The target was a VapC ribonuclease from Verrucomicrobiota, a member of a family of toxins from bacterial toxin–antitoxin systems. The site comprised a polar, partly acidic loop, neighbouring strands with hydrophobic side chains, and the adjoining helices. The binder was a 118-residue nanobody, numbered sequentially along the chain rather than by an antibody scheme. All structures and outcomes described here were computed, and none was measured experimentally.

Target sequence: MSKDLLLDTSVVIGHLRGSIDVLALANHQEELFLPLVALGELYKGALASNRPEHNRREIDDFLLIAGLLHPDSATADAYAYISVQLKCKGVPIPENDIWIAAVALECNMPLATRDAHFRKVDGLELIFW

Starting nanobody sequence: QVQLQESGGGLVQPGGSLRLSCAASGSVKTIFVMGWYRQVPGKERELVATINNDGTTDFADSARGRFTISRGNAKNTVYLQMNNLKPEDTAVYYCWSKRLGLLGKETWGQGTQVTVSS

Folding the sequences together gives this model.
Amino acid sequence: MSKDLLLDTSVVIGHLRGSIDVLALANHQEELFLPLVALGELYKGALASNRPEHNRREIDDFLLIAGLLHPDSATADAYAYISVQLKCKGVPIPENDIWIAAVALECNMPLATRDAHFRKVDGLELIFW
Amino acid sequence: QVQLQESGGGLVQPGGSLRLSCAASGSVKTIFVMGWYRQVPGKERELVATINNDGTTDFADSARGRFTISRGNAKNTVYLQMNNLKPEDTAVYYCWSKRLGLLGKETWGQGTQVTVSS
């Protein structure tokens, strides 16, 4: 059985800039998902850009090919577990990355990323693009 | 991946009621819509009712007014309440789901028999 993929902010940025092609890299039978926190980072970047309406439209068009996942209490449980573990190990990562990792662990879903920070999270299956 | 498990089928008299349950497990956060199909031997599966993750419901003409569909408190379970049952409602009822995303991948349960007989 093929596994669906969770995408982080770095992968979507790479796709929108043309440095990677998400549809070419993904297995034909895999669904693509984006956590809400990553969408927030993308919208923040668009708002701060020279072409905010254009960049917002490109992000919204990307949501035609990736399903948007919202956090809930199960996500919060995973977040708390990861956050405490990283603190105990003394290897912090950005808070938004913890929330992204939490969705990946909650759903038992590989995370496609360009960001090495995620290697610090135990139990996370990573695919680097 | 999503797994679906039905329960609640059985034998009921015409005019009676029956409640089917479907429990979803696995990556349930990815589900866009859940619902019920039914199949009479020798015929194609037909849609009975759906419920989207925003609570919007839809029904086939044969079910409208007699059946209702709802979610449980945890949102992982869907119920089909079937009232005023008729012999023509006799079928195997399948829980079904469709996921978010471009492909909209579907998952089917194993089916539960509903028999309406005097």

The starting design engaged the target through two loops. In CDR1, Ser27 lay against target Cys107, and Thr30 against target Phe33 and Leu69. Lys29 formed salt bridges with target Asp72 and Glu106 and a hydrogen bond to the backbone of His70. In CDR3, Arg99 and Lys105 both paired with target Asp4, while the backbone of residues 102 to 104 hydrogen-bonded to target Glu31. Each mutant was made from, and compared with, the best design at that point, termed the working design.

When Thr30 to Glu was introduced into CDR1, predicted binding weakened greatly. Threonine had rested against target Phe33 and Leu69, whereas the mutant could not be placed reliably on the target. A carboxylate beside these hydrophobic side chains would probably lose hydration without gaining a charged partner.

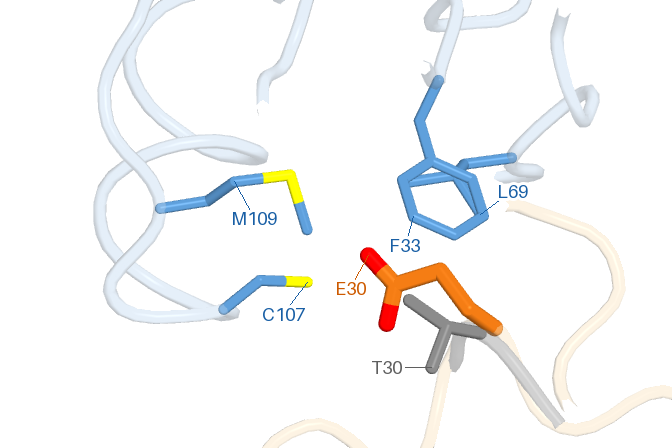
Thr30 to Glu, overlaid on the earlier design's pose near target Phe33 and Leu69, with the old side chain in gray, the new one in orange and target residues in blue. These views use one predicted model apiece and draw its polar contacts as dashes; a bond that most other predictions lack is treated as absent in the text.

The mutant combining Thr30 to Phe with Leu102 to Phe in CDR3 was predicted to be a severely impaired binder. No dependable complex emerged to replace the contacts of Thr30 with target Phe33 and Leu69, or of Leu102 with target Ile65 and Glu31. Both rings suited hydrophobic neighbours in principle but may have been too bulky, and their effects could not be separated.

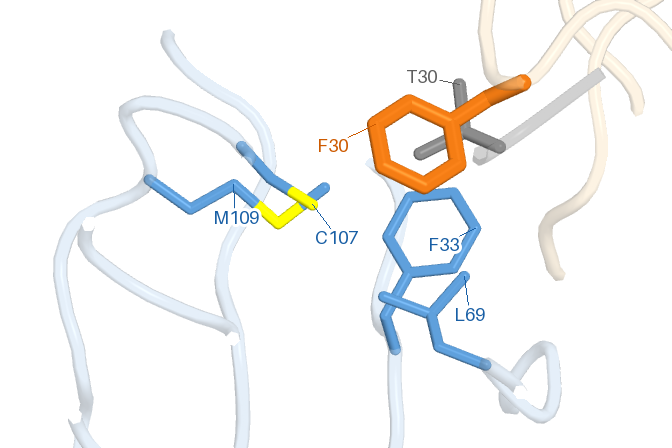
Thr30 to Phe, with target Phe33, Leu69, Cys107 and Met109.

For Thr30 to Trp together with Lys105 to Tyr, the computed call was far worse. The binding geometry was again uncertain. Tyrosine could not reproduce the salt bridge from Lys105 to target Asp4, and tryptophan demanded much more room than threonine. Either could have been responsible, although all the replacements tested so far at position 30 were consistent with a preference for a small, uncharged residue.

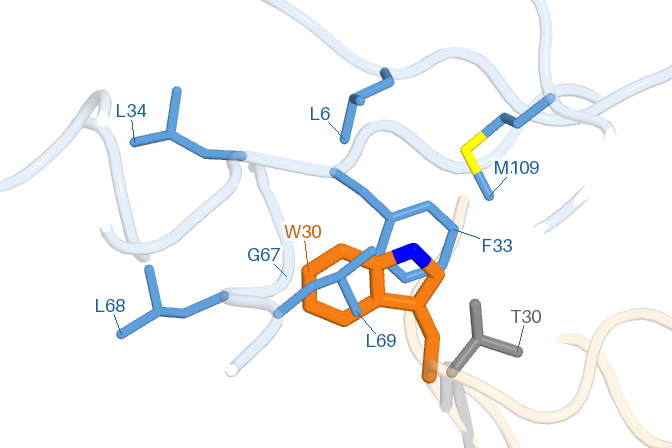
Thr30 to Trp, overlaid on the earlier design's pose near target Phe33, Leu68 and Leu69.

With Gly101 to Asn in CDR3, the binder ended up binding far worse in the prediction. Glycine had only grazed target Glu31 and Gly67, and the mutant yielded no trustworthy arrangement. Such sparse contacts did not account for the loss. Glycine may instead have allowed a close approach or a backbone conformation that a side chain disturbed.

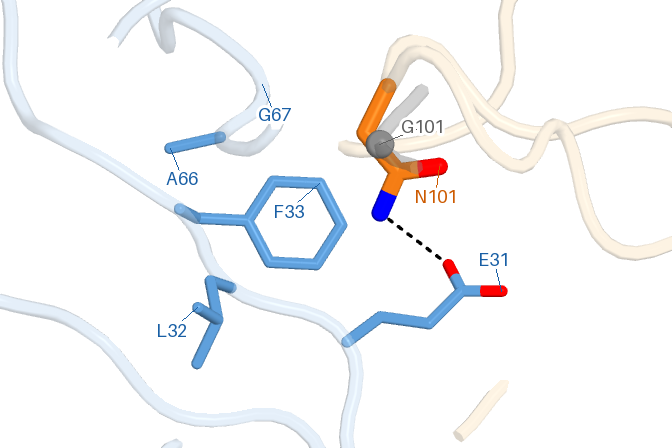
Gly101 to Asn, with target Glu31, Leu32, Phe33, Ala66 and Gly67.

Gly104 to Leu, also in CDR3, was expected to weaken the complex substantially. The glycine backbone had hydrogen-bonded to target Glu31, and the mutant's position on the target could not be established. Leucine can in principle make the same backbone bond, so an effect on loop shape was plausible, though not demonstrated.

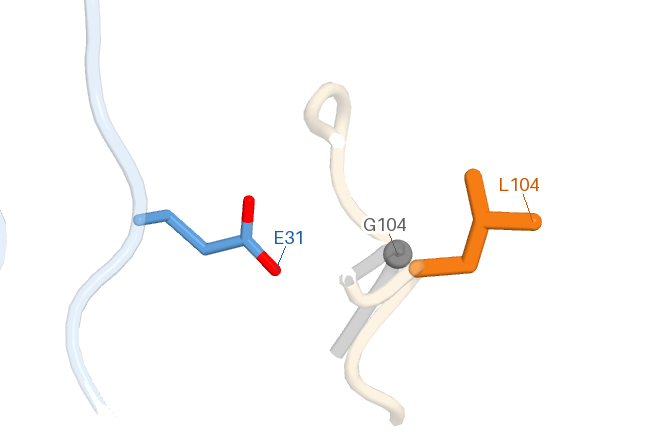
Gly104 to Leu, with target Glu31.

When Ser27 to Thr was made in CDR1, predicted recognition of the target continued essentially unaltered. Threonine lay against target Cys107 as serine had, in keeping with their similar chemistry. Binder Lys29 no longer leaned on target His70, nor Thr30 on target Leu69, with little net effect. The starting sequence remained the working design.

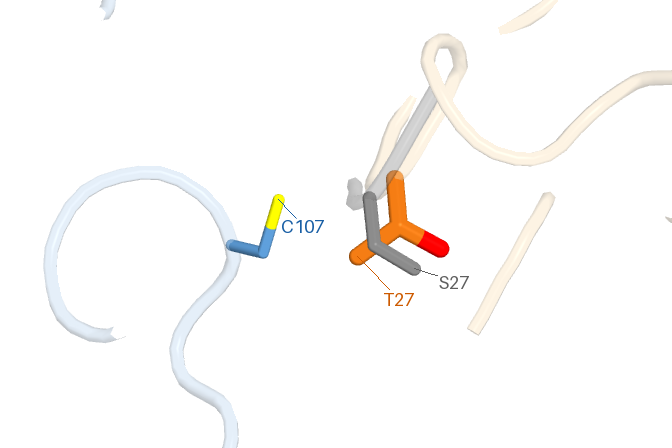
Ser27 to Thr, with target Cys107.

Introducing Arg99 to Ser and Leu102 to Arg into CDR3 improved predicted binding. Position 99 gave up its salt bridge with target Asp4 and only brushed Glu31 and Phe33. At position 102, arginine kept the contact with target Ile65 and the backbone bond to Glu31, extended to Leu23 and Leu32, and hydrogen-bonded to the backbone of Glu30. Its long aliphatic stem and polar tip appeared well matched to hydrophobic residues bordered by exposed backbone, although this pair alone could not assign the credit. Both substitutions entered the working design.

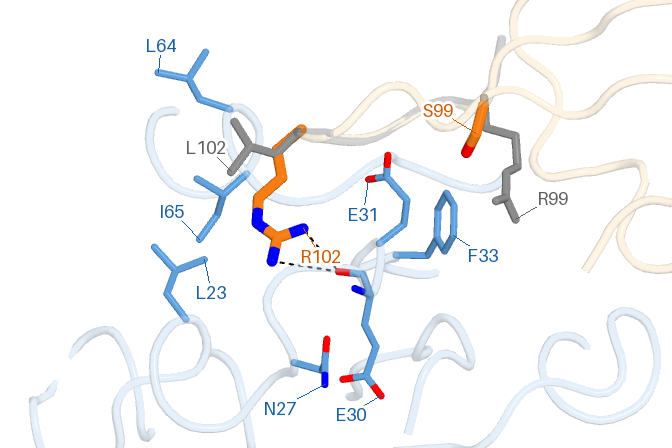
Leu102 to Arg and Arg99 to Ser, with target Leu23, Glu30, Glu31, Phe33 and Ile65.

The Ser27 to Asp mutant was judged a greatly impaired binder by computation. Serine had touched target Cys107, but no reliable complex was obtained with aspartate. Since neutral threonine had been tolerated, the negative charge was the likelier problem, perhaps because the adjacent target residue, Glu106, was also acidic.

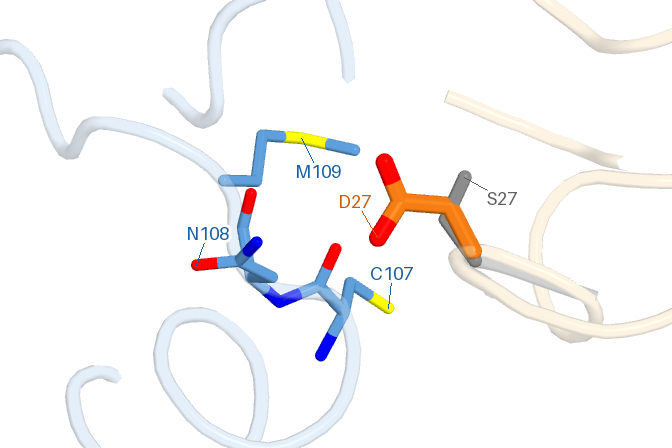
Ser27 to Asp, overlaid on the earlier design's pose near target Cys107, Asn108 and Met109.

For Leu100 to Lys in CDR3, the predicted call was better. Leucine had made only glancing contact with target Glu31, Phe33 and the Gly67 to Leu69 strand. Lysine formed a hydrogen bond to the backbone of target Leu68. A flexible donor reaching the strand's backbone apparently served better than a loosely seated hydrophobic group, and Lys100 was carried forward.

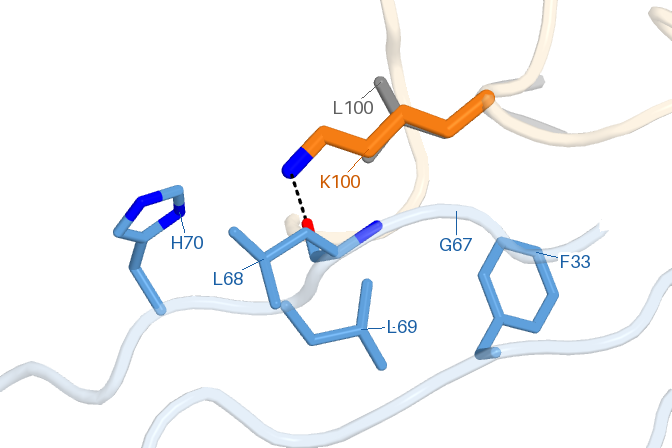
Leu100 to Lys, with target Phe33, Gly67, Leu68, Leu69 and His70.

With Arg102 to His and Leu103 to Met, the binder ended up with weaker modelled binding. In the working design, Arg102 touched target Leu23 and Ile65, bonded to the backbones of target Asn27 and Glu30, and used its own backbone to bind Glu31. Histidine retained only the Ile65 contact. Methionine preserved most of leucine's interactions with the target loop but lost Glu30. A new hydrogen bond from binder Ser99 to target Glu31 did not compensate. The heavier contact losses lay at position 102, but neither substitution was isolated.

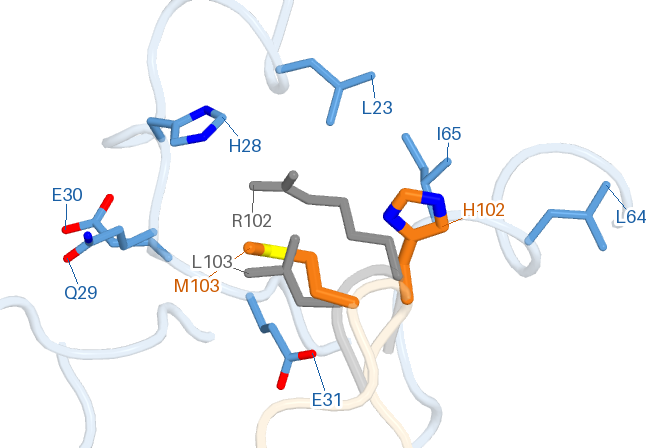
Arg102 to His and Leu103 to Met, with target Leu23, Gln29, Glu30, Glu31 and Ile65.

Ser27 to Leu with Gly101 to Ser was expected to weaken the complex markedly. Leucine still touched target Cys107, while Ser101 gained hydrogen bonds to target Glu31 and to the backbones of Leu32 and Ile65, as well as contact with Phe33. Binder Arg102 gained contact with target Leu32, and Lys29 lost its close contact with target Glu106. These mostly added contacts did not explain the outcome. It agreed with a need for glycine at position 101, though Leu27 may also have contributed.

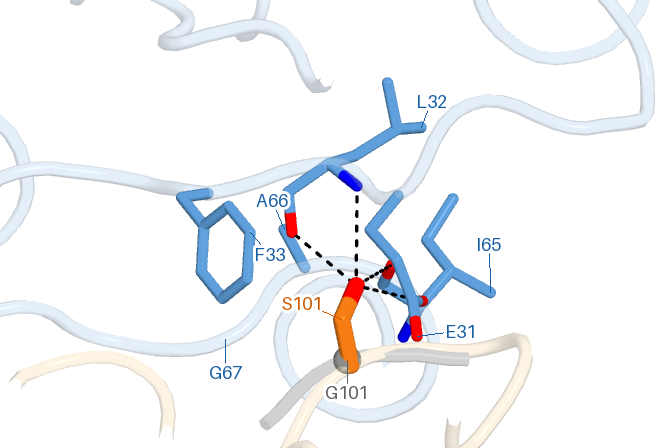
Gly101 to Ser, with target Glu31, Leu32, Phe33 and Ile65.

When Arg102 to Leu was made alone, predicted recognition deteriorated. Leucine touched only target Ile65, losing the Leu23 contact and the hydrogen bonds to target Asn27, Glu30 and Glu31. Binder Leu103 also slipped away from target Glu30, while Ser99 gained a bond to Glu31. This reversion showed that arginine was favored in its own right, probably because leucine offered neither its reach nor its hydrogen-bond donors.

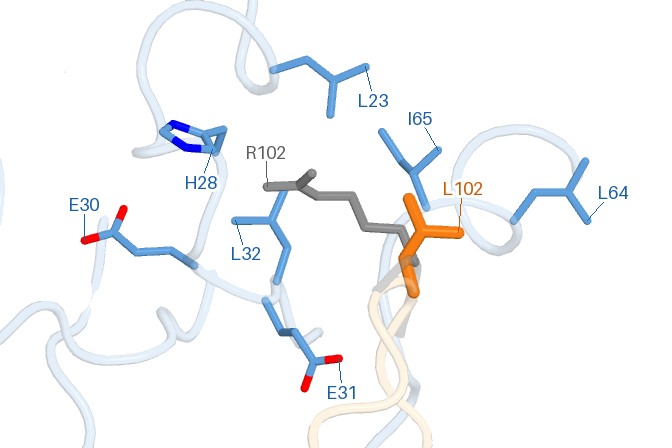
Arg102 to Leu, with target Leu23, Glu30, Glu31, Leu32 and Ile65.

On introduction of Leu103 to Asn and Gly104 to His, computed binding weakened. Both positions kept their backbone bonds to target Glu31. Asparagine added a hydrogen bond to the backbone of target His28 but gave up leucine's contacts with Gln29 and Glu30, and binder Arg102 exchanged target Leu23 for Leu32. Reduced nonpolar coverage of the target loop and the loss of glycine were both possible causes.

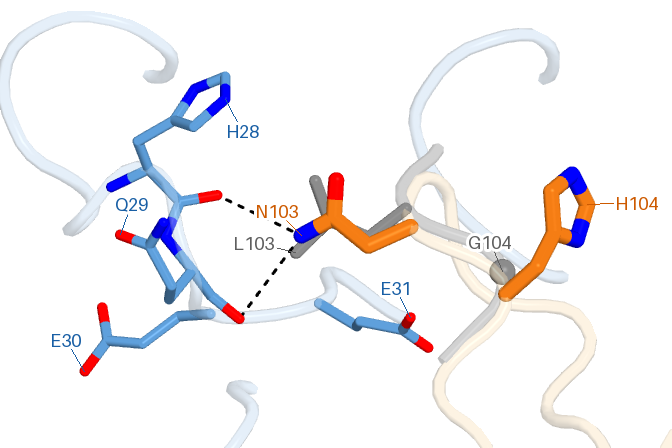
Leu103 to Asn and Gly104 to His, with target His28, Gln29, Glu30 and Glu31.

The mutant carrying Lys100 to His and Lys105 to Gln was predicted to be a much poorer binder. Histidine kept the bond to the backbone of target Leu68 and settled against Phe33, Gly67 and Leu68. Glutamine still engaged target Gln29 and Glu31 but lost the salt bridge with Asp4, and binder Lys29 gained a bond to target Thr75. Removing two positive charges near an acidic surface may have outweighed the added contacts, though the share of each lysine was unknown.

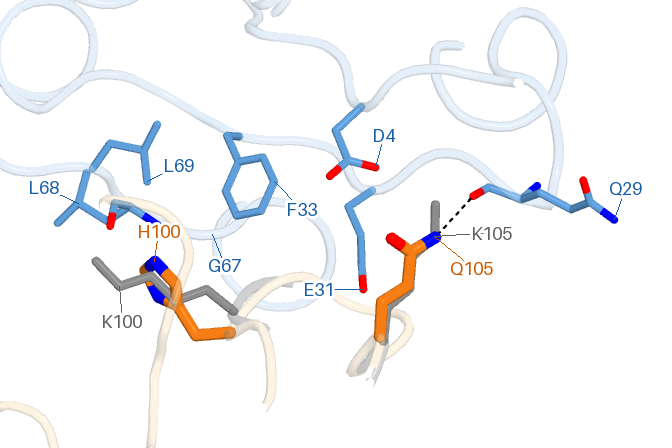
Lys100 to His and Lys105 to Gln, with target Asp4, Gln29, Glu31, Phe33 and Leu68.

For Ser27 to Asn with Leu103 to Ile, the computed call was better. Binder Asn27 retained contact with target Cys107 and added a hydrogen bond to its backbone, which a neutral amide could supply without the charge of aspartate. Isoleucine reproduced leucine's interactions with target Gln29, Glu30 and Glu31. Binder Arg102 gained contact with target Leu32, whereas Lys29 lost its bond to target His70 and its close contact with Glu106, though not the salt bridge. The gain could not be attributed to either substitution, and both joined the working design.

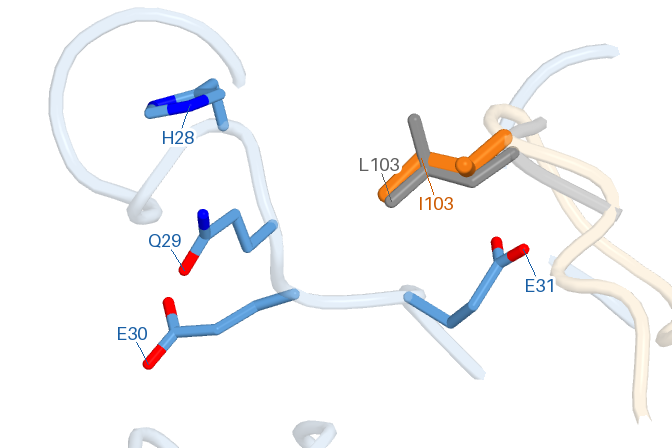
Leu103 to Ile, with target His28, Gln29, Glu30 and Glu31.

With the reversions Asn27 to Ser and Ser99 to Arg, the binder ended up far worse in predicted binding. The hydrogen bond to the backbone of target Cys107 disappeared. Arg99 recovered its salt bridge with target Asp4, and binder Lys29 and Thr30 regained interactions with target His70 and Leu69, respectively. The result supported keeping Asn27 and Ser99 together, but the contacts did not explain its size.

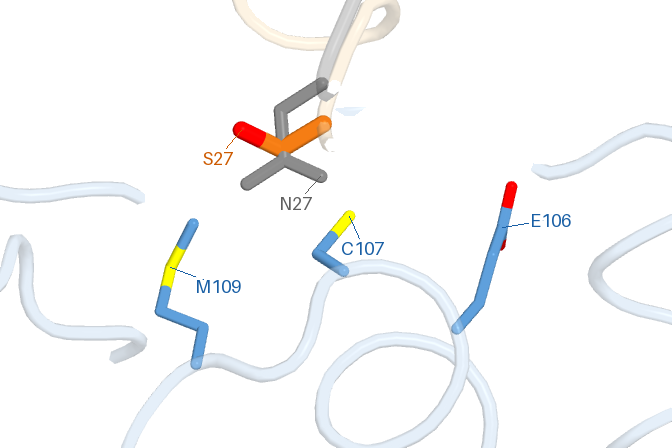
Asn27 to Ser, with target Glu106, Cys107 and Met109.

Arg102 to Ser was expected to weaken the complex greatly. Serine stayed near target Leu32 and Ile65, kept the backbone bond to Glu31 and bonded to the Leu32 backbone. It lost the Leu23 contact and arginine's bonds to the backbones of target Asn27, Glu30 and Ile65. Bonds gained by binder Lys29 and Ser99 did not offset this. Polarity without length or positive charge appeared insufficient here.

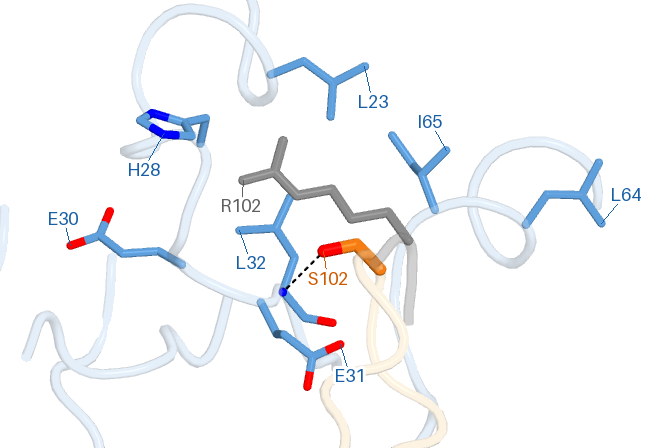
Arg102 to Ser, with target Leu23, Glu30, Glu31, Leu32 and Ile65.

When Gly101 to Ala and Arg102 to Tyr were made together, predicted recognition deteriorated sharply. Alanine pressed against target Glu31 and Phe33, where glycine had skimmed the surface, and tyrosine kept only the Ile65 contact from arginine's network. Binder Ile103 lost its contact with target Glu30 and its backbone bond to Glu31, although Ser99 gained a bond to Glu31. Either substitution could have unseated this stretch of CDR3, so neither was adopted.

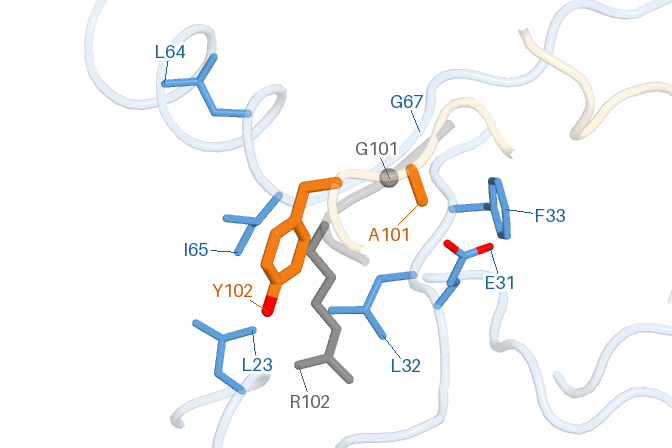
Arg102 to Tyr and Gly101 to Ala, with target Leu23, Glu31, Leu32, Phe33 and Ile65.

The best design overall carried Ser27 to Asn, Arg99 to Ser, Leu100 to Lys, Leu102 to Arg and Leu103 to Ile. It was predicted to bind far better than the starting nanobody, and its interface was modelled with confidence.

Final nanobody sequence: QVQLQESGGGLVQPGGSLRLSCAASGNVKTIFVMGWYRQVPGKERELVATINNDGTTDFADSARGRFTISRGNAKNTVYLQMNNLKPEDTAVYYCWSKSKGRIGKETWGQGTQVTVSS

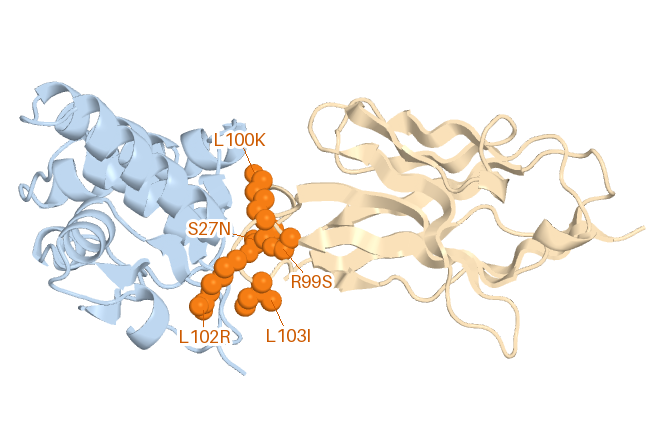
The final complex, with the target in pale blue, the binder in pale orange and side chains that differ from the start as orange spheres.

Taken together, the predictions favored a CDR3 that combined long, positively charged side chains with hydrogen bonds to the target backbone. The best-supported positions were Arg102, which spanned target Leu23, Leu32 and Ile65 and reached the backbones of target Asn27 and Glu30, and Lys100, which bonded to the backbone of target Leu68. Evidence from paired substitutions also favored Lys105 opposite target Asp4, a branched aliphatic residue at position 103 over target Gln29 to Glu31, and serine at position 99. In CDR1, the favored arrangement placed a small, neutral polar residue at position 27 beside target Cys107, with asparagine in the best design, and threonine at position 30 against target Phe33. Binder Lys29 paired with target Asp72 and Glu106 but was never varied. The predictions argued against acidic residues at positions 27 and 30, bulky rings at position 30, any tested replacement of Arg102, and side chains in place of Gly101 or Gly104, even where these added contacts.